# Designing a minibinder against dephospho-CoA kinase

The target is a bacterial dephospho-CoA kinase, the enzyme that completes coenzyme A synthesis. Its site consists of an exposed β-strand edge and the helices and loops around it.

Target sequence: MKTVAVTGPVCGGKSTLAGLLVARGGTLVDADRLGHEVLEQTPVREALAGEFGAGILANGRIDRGKLGDLVFADDRALATLNRLTHPPLAALIDARLEELAQADPGVLAVLEAAVYFLLPIRHTVDLVVTVTAEREVRLQRLQDRSGMGEDAAAARVAAQASLFSAWNRADLVIVNDGSPSELEAAVLSILDRLGTGDPPPSPRFDPDQKAG

Starting binder, 93 residues: MPSRRTLYIFRSKDAIEIYFPFGAMYFELKDGEVRAKYQKNPDLKDASEEFLERLEEFIERLMEEFAEKLFEDILGNIDEIVKELDELYEKAR

Computed backbone of the complex, before any changes:
């Protein structure tokens, strides 16, 4: 089994790239979905209630809205949430990847995770891809998708600033300011590198082919 | 309507490859020195002399001003590179 991690900022295009890889036979491991499952684990729920108080619970379950409000503008609270949730999230991701490897050893696993570089995943990832766009493009996409105002979108984009140094550590950075079809060349490059394990030695040039 | 473009950058410890609509750049860090190679997109058709001059300026900036910066911080430099690339793309239309 080969595994590609797809990461990057909000509205950078990571879900679009992950979707294109899945369309080519990949299987998605969605870290956001697994993150919601983590909040339903009894040890995690009890630890969170111990740190933040029972007020984050509704009907004995984590109220994600209340939890989100509590960490929205509080860096210490966010750091506590991440410390309590990232280890069990990494364990779920590792378990899911192991299940896929057992069920289909030839499958391409596509791990979509914005916080990939913060997660203590033990599974070996063969390629890490950061998908991004210009800040102004990401801002416009967020406003268009969510209906939020310009100031709220800017705050959401700014909240991810601390992740940018982590996202630099990827093997491949894709800057996509355009449509999903513009990512097709990147998909082919990803699949090629996963097949060879080496980057292309040089851009191709056909000396018999005339440039325009 | 503004044109769209995709820039993708492969990186390893000692090498960076940049792919863009008008070709690709290969940077290698060896013995503390950055070496660069440009491969023109063979699909460039009847490019004007003005466009080729602007393209040469863009390639020169990548080699001289951005190569070492990209080894340090890809994401911190992409907005400026993308802006210049967008200007070239509009000129090619």
């Amino acid at each position: 089994m080969k595994t590609v991690a797809v990461t990057g900022p909000v509205c950078g295009g990571k879900s679009t790239l992950a979707g294109l890889l899945v369309a080519r036979g990949g299987t998605l491991v969605d870290a956001d979905r697994l993150g919601h499952e983590v909040l339903e684990q009894t040890p995690v729920r009890e630890a969170l209630a111990g740190e933040f108080g029972a007020g984050i619970l509704a009907n004995g379950r984590i109220d994600r809205g209340k939890l989100g409000d509590l960490v929205f503008a509080d860096d210490r609270a966010l750091a506590t949430l991440n410390r309590l949730t990232h280890p069990p999230l990494a364990a779920l991701i590792d378990a899911r990847l192991e299940e896929l490897a057992q069920a289909d050893p030839g499958v391409l696993a596509v791990l979509e995770a914005a916080v990939y570089f913060l997660l203590p995943i033990r599974h070996t990832v063969d390629l890490v891809v950061t998908v991004t766009a210009e800040r102004e493009v990401r801002l416009q996409r967020l406003q268009d998708r969510s209906g939020m105002g310009e100031d709220a979108a800017a705050a959401r984009v700014a909240a991810q600033a601390s992740l940018f140094s982590a996202w630099n550590r990827a093997d491949l950075v894709i800057v996509n300011d355009g449509s999903p079809s513009e990512l097709e060349a990147a998909v082919l490059s990803i699949l090629d590198r996963l097949g060879t394990g080496d980057p292309p030695p040089s851009p191709r040039f056909d000396p018999d082919q005339k440039a325009g | 309507m503004p044109s769209r473009r995709t820039l993708y950058i492969f990186r390893s410890k000692d090498a960076i490859e940049i792919y863009f609509p008008f070709g690709a750049m290969y940077f290698e860090l060896k013995d503390g020195e950055v070496r660069a190679k440009y491969q023109k997109n063979p699909d460039l058709k009847d490019a004007s002399e003005e466009f080729l001059e602007r393209l040469e300026e863009f390639i020169e900036r990548l080699m001289e001003e951005f190569a070492e910066k990209l080894f340090e911080d890809i994401l911190g430099n992409i907005d400026e590179i993308v802006k210049e690339l967008d200007e070239l793309y509009e000129k090619a239309r």

The binder's first strand pairs with the target along Asp171 to Val175, while a binder loop and the following helix lie against target Asn168 and Glu134. All structures and substitution effects here are computed predictions, not measurements. Each round modifies the current lead, the best design so far.

## Round 1: Y8L + V82K

How does the starting design fare with Y8L + V82K? The variant scores far above it and becomes the current lead.

In the binder's first strand, Leu8 keeps tyrosine's contacts with target Ile174 and Ala185 and adds Ala186. In the helix, Val82 rests against target Glu134, whereas Lys82 forms a salt bridge with Asp177. The binder also shifts, bringing its Ser3 onto target Glu182. Both hydrophobic fit and charge pairing plausibly help, but their contributions cannot be separated.

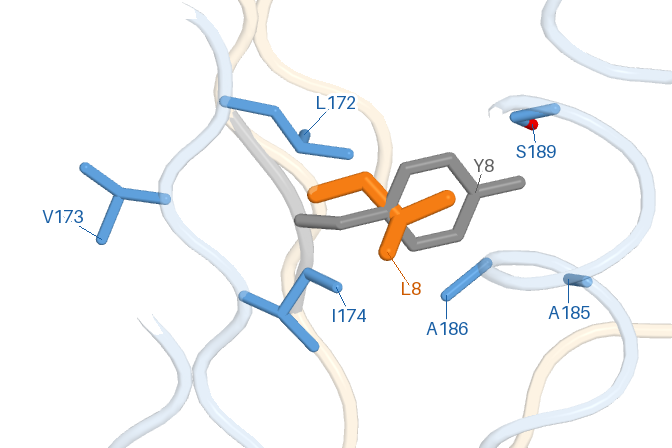
Y8L, with the old side chain gray, the new one orange, and target residues including Ile174, Ala185 and Ala186 blue. These views use one predicted model apiece and draw its polar contacts as dashes; the description keeps to bonds found in a majority of the models.

## Round 2: F10H + K83Q

What follows from F10H + K83Q? The pair scores far below the current lead.

Binder Phe10 lies against target Leu172, Ser189 and Arg193. Histidine keeps Leu172 and hydrogen-bonds to Ser189 but loses Arg193. Binder residue 83 only grazes target Glu134 in either form, so reduced packing at position 10 is the likelier, though unproven, cause.

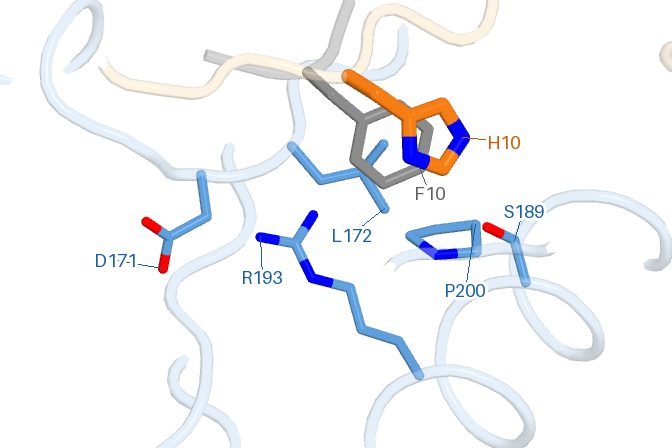
F10H beside target Leu172, Ser189 and Arg193.

## Round 3: I9L

Does moving a side-chain branch with I9L matter? The variant underperforms heavily in silico.

Both residues make a backbone hydrogen bond with target Val173, but only isoleucine packs against it. Binder Leu8 also loses target Ala185, although binder Tyr19 gains Ser202. Isoleucine's β-branched shape probably suits this strand better.

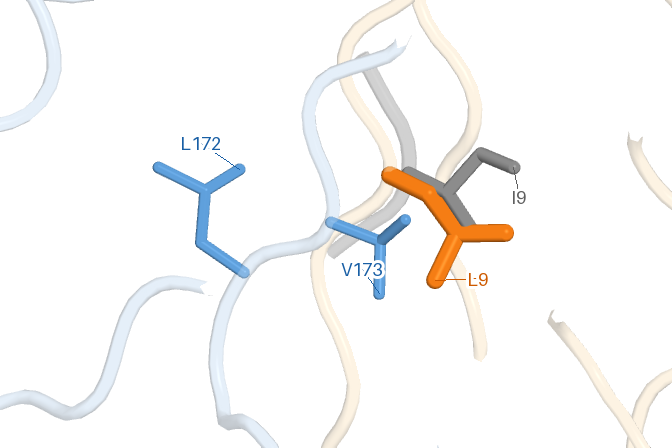
I9L beside target Leu172 and Val173.

## Round 4: S3K + Y19H

Where does S3K + Y19H land? It scores about level with the current lead and is not kept.

Binder Ser3's hydrogen bond to target Glu182 disappears, as do Tyr19's contact with target Phe205 and Arg5's contacts with target Asp177 and Gly178. Meanwhile binder Arg4 gains a salt bridge to target Glu134 and packing against Val137 and Asp177, which may compensate.

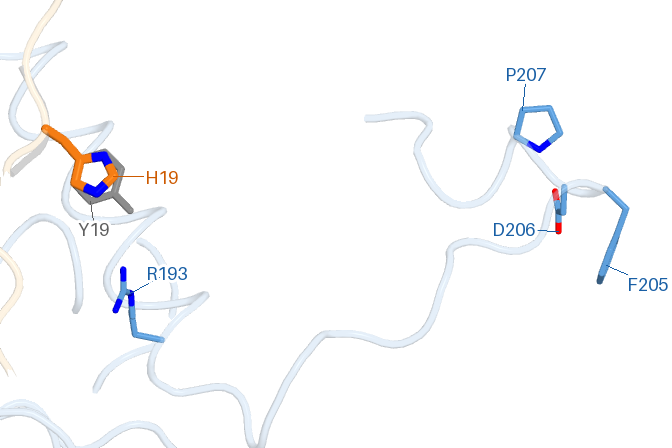
Y19H near target Arg193 and Phe205.

## Round 5: Y19M + Q39H

What is the effect of Y19M + Q39H? This design scores below the current lead.

Binder residue 19 trades target Phe205 for Ser202, and His39 loses glutamine's glancing contacts with target Asp206 and Gln209. A looser fit against the target's tail may be responsible, through either substitution.

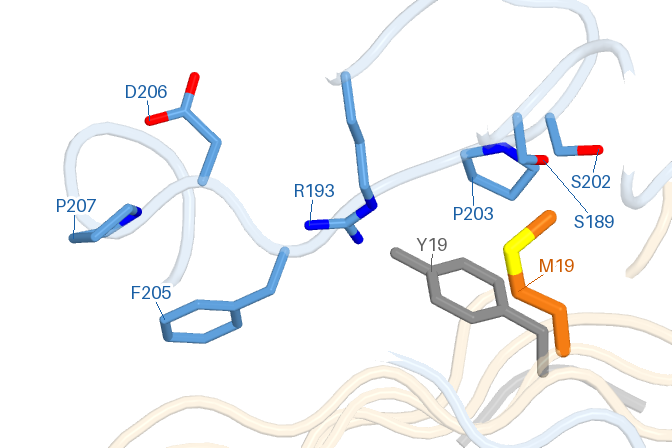
Y19M near target Ser202 and Phe205.

## Round 6: R11Y

How does the first strand respond to R11Y? The variant scores far below the current lead.

Binder Arg11 hydrogen-bonds to the backbones of target Asn168 and Asp171. With tyrosine, the binder cannot be placed reliably, so its contacts are unknown. A rigid ring may fit poorly where a flexible, positive side chain can reach backbone oxygens.

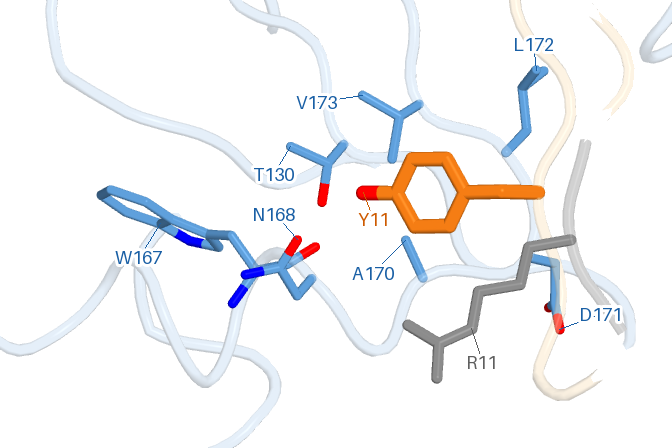
R11Y, with the variant overlaid on the earlier pose, near target Asn168 and Asp171.

## Round 7: Y19F + D73E

What happens with Y19F + D73E? Together they underperform by a wide margin in silico.

In the current lead, binder Tyr19 touches target Phe205 and binder Asp73 hydrogen-bonds to target Asn168. The variant has no dependable placement. Since other replacements at position 19 accompany smaller losses or none, the longer Glu73 is a reasonable suspect, though untested alone.

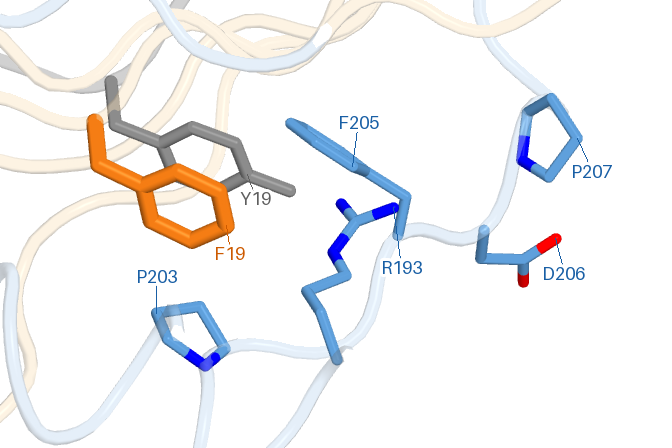
Y19F near target Pro203 and Phe205.

## Round 8: I74R

How does a charge in the binder's loop, I74R, compare? It scores far below the current lead.

Binder Ile74 covers target Val173 while its backbone bonds to Asn168. Arginine holds neither contact, and binder Asp73 and Thr6 lose their bonds to target Asn168 and Glu182, respectively. A hydrophobic side chain here appears to seat the loop.

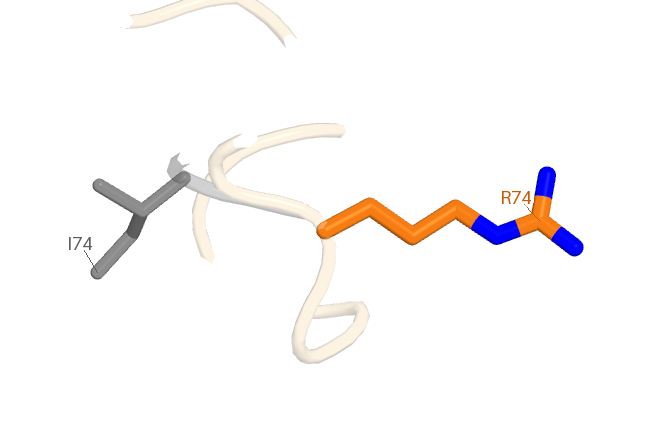
I74R, with the old binder overlaid on the new pose and no target residue close enough to draw.

## Round 9: R5N

What does R5N do near the binder's N-terminus? It outperforms the current lead in silico and takes its place.

Asn5 keeps arginine's backbone bond to target Asp177 and its contact with Gly178, while exchanging packing against Asp177 for packing and a hydrogen bond with Glu182. Binder Asp86 also no longer sits close to the like-charged target Asp177. The short amide seems well sized for this spot.

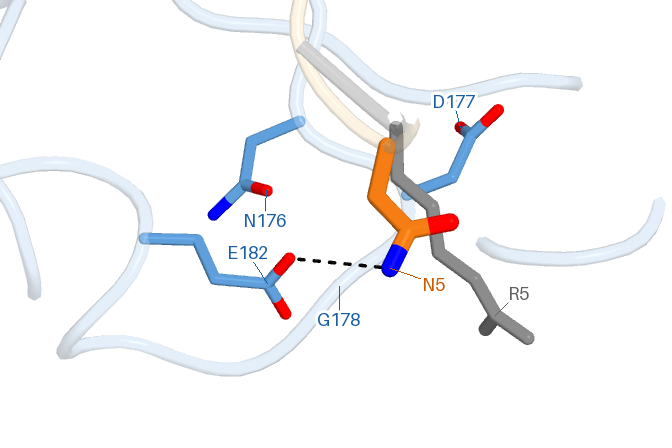
R5N beside target Asp177, Gly178 and Glu182.

## Round 10: R11K

Does exchanging positive side chains with R11K change anything? The two designs score about the same, so arginine stays.

Binder Lys11 preserves the backbone pairing with target Asp171 and bonds to the backbone of Asn168, a contact Arg11 lacks in the current lead. That extra bond brings no evident benefit.

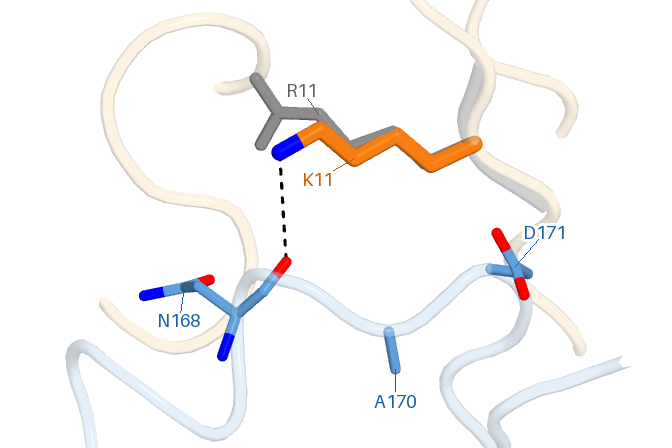
R11K beside target Asn168, Ala170 and Asp171.

## Round 11: N5H

How does N5H perform? It scores below the current lead.

Binder His5 still touches target Glu182, but loses asparagine's hydrogen bonds to Glu182 and Asp177 and its contact with Gly178. The ring probably cannot reproduce the amide's geometry.

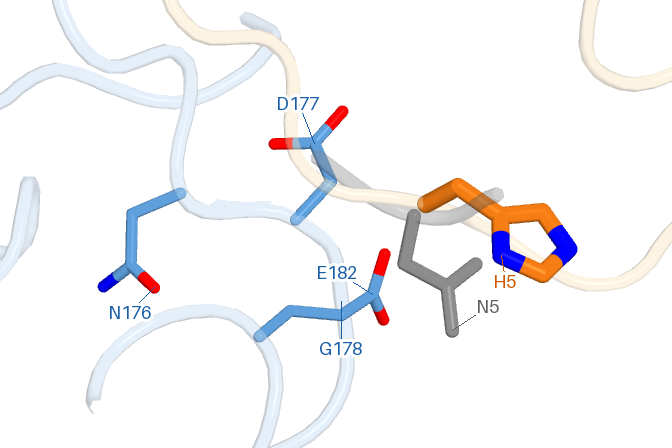
N5H beside target Asp177, Gly178 and Glu182.

## Round 12: R11K + D79I

What comes of R11K + D79I? It roughly ties the current lead in silico and is set aside.

Binder Lys11 keeps the backbone bond to target Asp171. Ile79 removes a negative charge beside target Glu134, retains that packing and adds Val175. These contacts look favorable, so they do not explain the unchanged result.

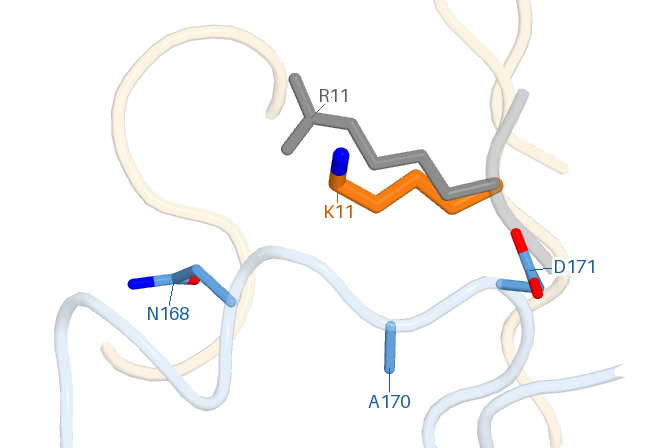
R11K near target Asn168 and Asp171.

## Round 13: S3E + I74H

How do two loop substitutions, S3E + I74H, fare? They score far below the current lead.

The binder shifts. Its Glu3 loses serine's bond to target Glu182, perhaps through charge repulsion, and its Asn5 loses Glu182 too. Binder His74 gives up target Val173 and only brushes Asn168. Either substitution could drive the decline.

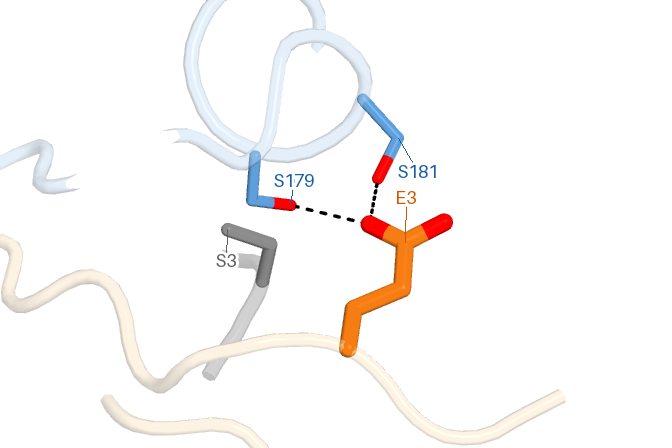
S3E, with the old binder overlaid on the new pose, near target Ser179 and Ser181.

## Round 14: I74Q

What about a neutral amide, I74Q? This variant underperforms severely in silico.

Binder Gln74 lacks isoleucine's packing against target Val173 and scarcely reaches Asn168. Binder Leu75 also loses target Trp167, and binder Ile78 loses target Val175. Arginine, histidine and glutamine all give up Val173, suggesting that lost hydrophobic fit matters more than charge.

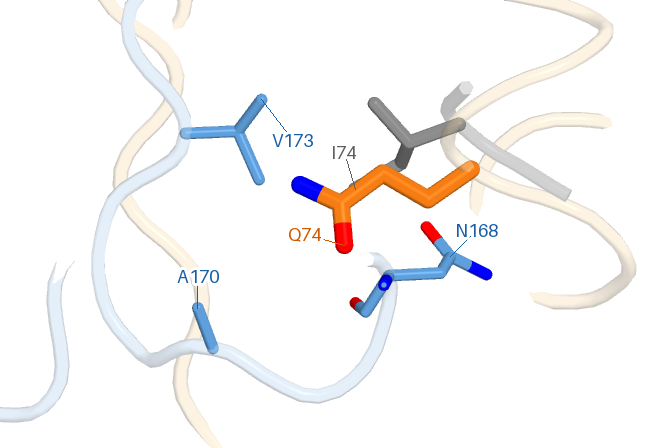
I74Q near target Asn168 and Val173.

## Round 15: G76N

What does adding a side chain with G76N do? The design scores far below the current lead.

Neither residue makes lasting contact with the target, yet binder Asp73 loses its bond to target Asn168, and binder Asp86 approaches the like-charged target Asp177. The effect seems indirect: glycine permits unusual backbone angles that this loop may need.

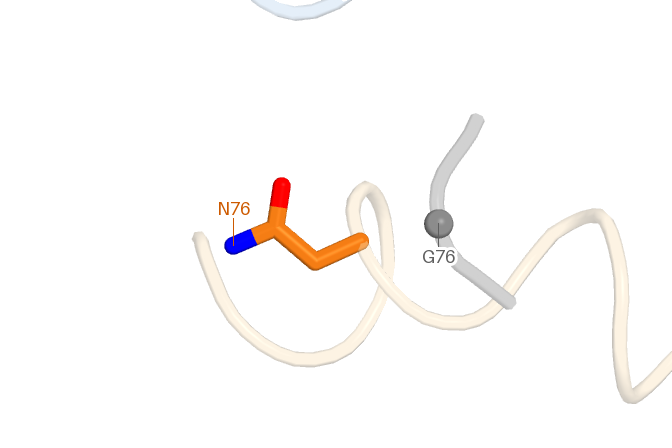
G76N, with no target residue close enough to draw.

## Round 16: R11K + I81L

How does R11K + I81L compare? It scores above the current lead, and both substitutions carry forward.

Binder Lys11 keeps target Asp171 and adds a bond to the Asn168 backbone. Binder residue 81 has no persistent target contact in either form, but nearby Leu75 gains target Thr130, Asp79 bonds to the backbone of target Arg135, and Lys82 meets target Glu134. Because R11K alone is neutral, Leu81 may adjust the helix, by itself or together with Lys11.

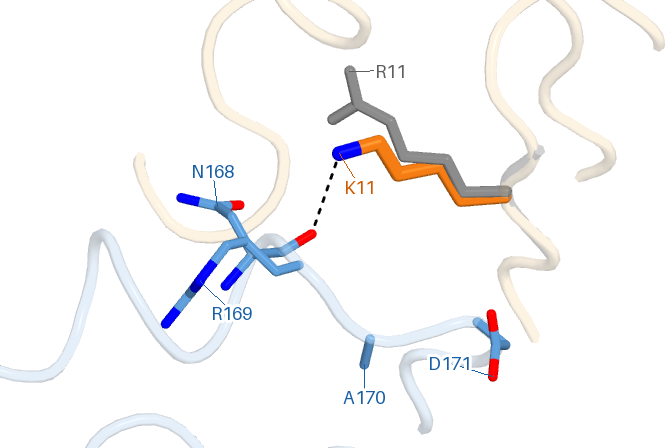
R11K beside target Asn168, Arg169 and Asp171.

## Round 17: L7S + A24R

What results from L7S + A24R? The pair greatly underperforms the current lead in silico.

Binder Leu7 packs against target Val175 and pairs with its backbone. Ser7 pairs with Asp177 instead, and binder Ile9 moves to Val175, so the strand slips by two residues. Binder Arg24 skims target Arg204 and Phe205, where alanine makes no stable contact. Losing leucine's packing may permit the slip, though neither substitution is isolated.

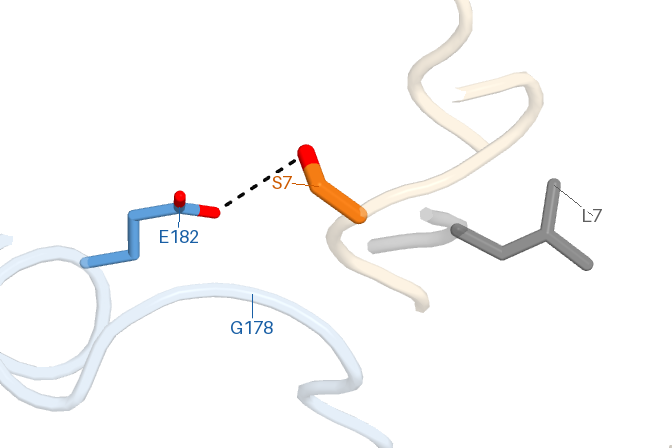
L7S, with the old binder overlaid on the new pose, near target Gly178 and Glu182.

## What this target wants from a binder

The best design comes from round 16, carries R5N + Y8L + R11K + I81L + V82K, and scores far above the start.

Final sequence: MPSRNTLLIFKSKDAIEIYFPFGAMYFELKDGEVRAKYQKNPDLKDASEEFLERLEEFIERLMEEFAEKLFEDILGNIDELKKELDELYEKAR

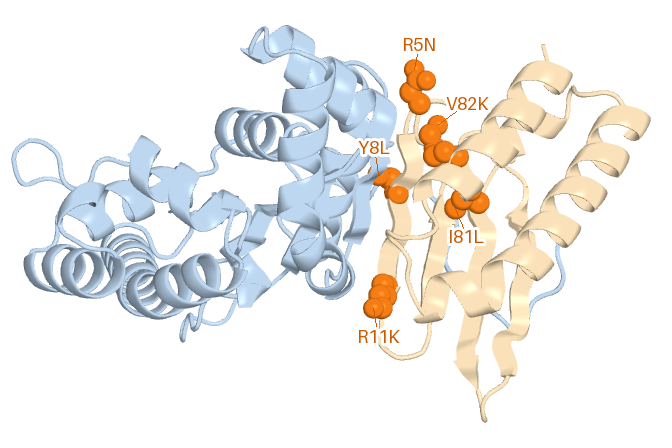
The final complex, with the target pale blue, the binder pale orange and side chains that differ from the start as orange spheres.

The predictions favor a binder strand paired with target Asp171, Val173 and Val175, bearing hydrophobic Leu7, Leu8, β-branched Ile9 and aromatic Phe10, followed by a flexible, positive lysine or arginine at position 11. Ahead of the strand, the binder's small, polar Ser3 and Asn5 hydrogen-bond to target Glu182.

They also favor a binder loop that holds target Asn168 and its hydrophobic surroundings through Asp73, Ile74 and Leu75, with glycine at 76. In the binder's helix, Ile78 covers target Val175, Lys82 pairs with target Asp177, and Leu81 may help indirectly. Position 79 appears to accept either aspartate or isoleucine.

On the binder, the predictions argue against polar residues at 74, rings at 5 or 11, leucine at 9 and asparagine at 76. Less certainly, because they come only in pairs, they disfavor serine at 7, histidine at 10 and glutamate at 3 or 73.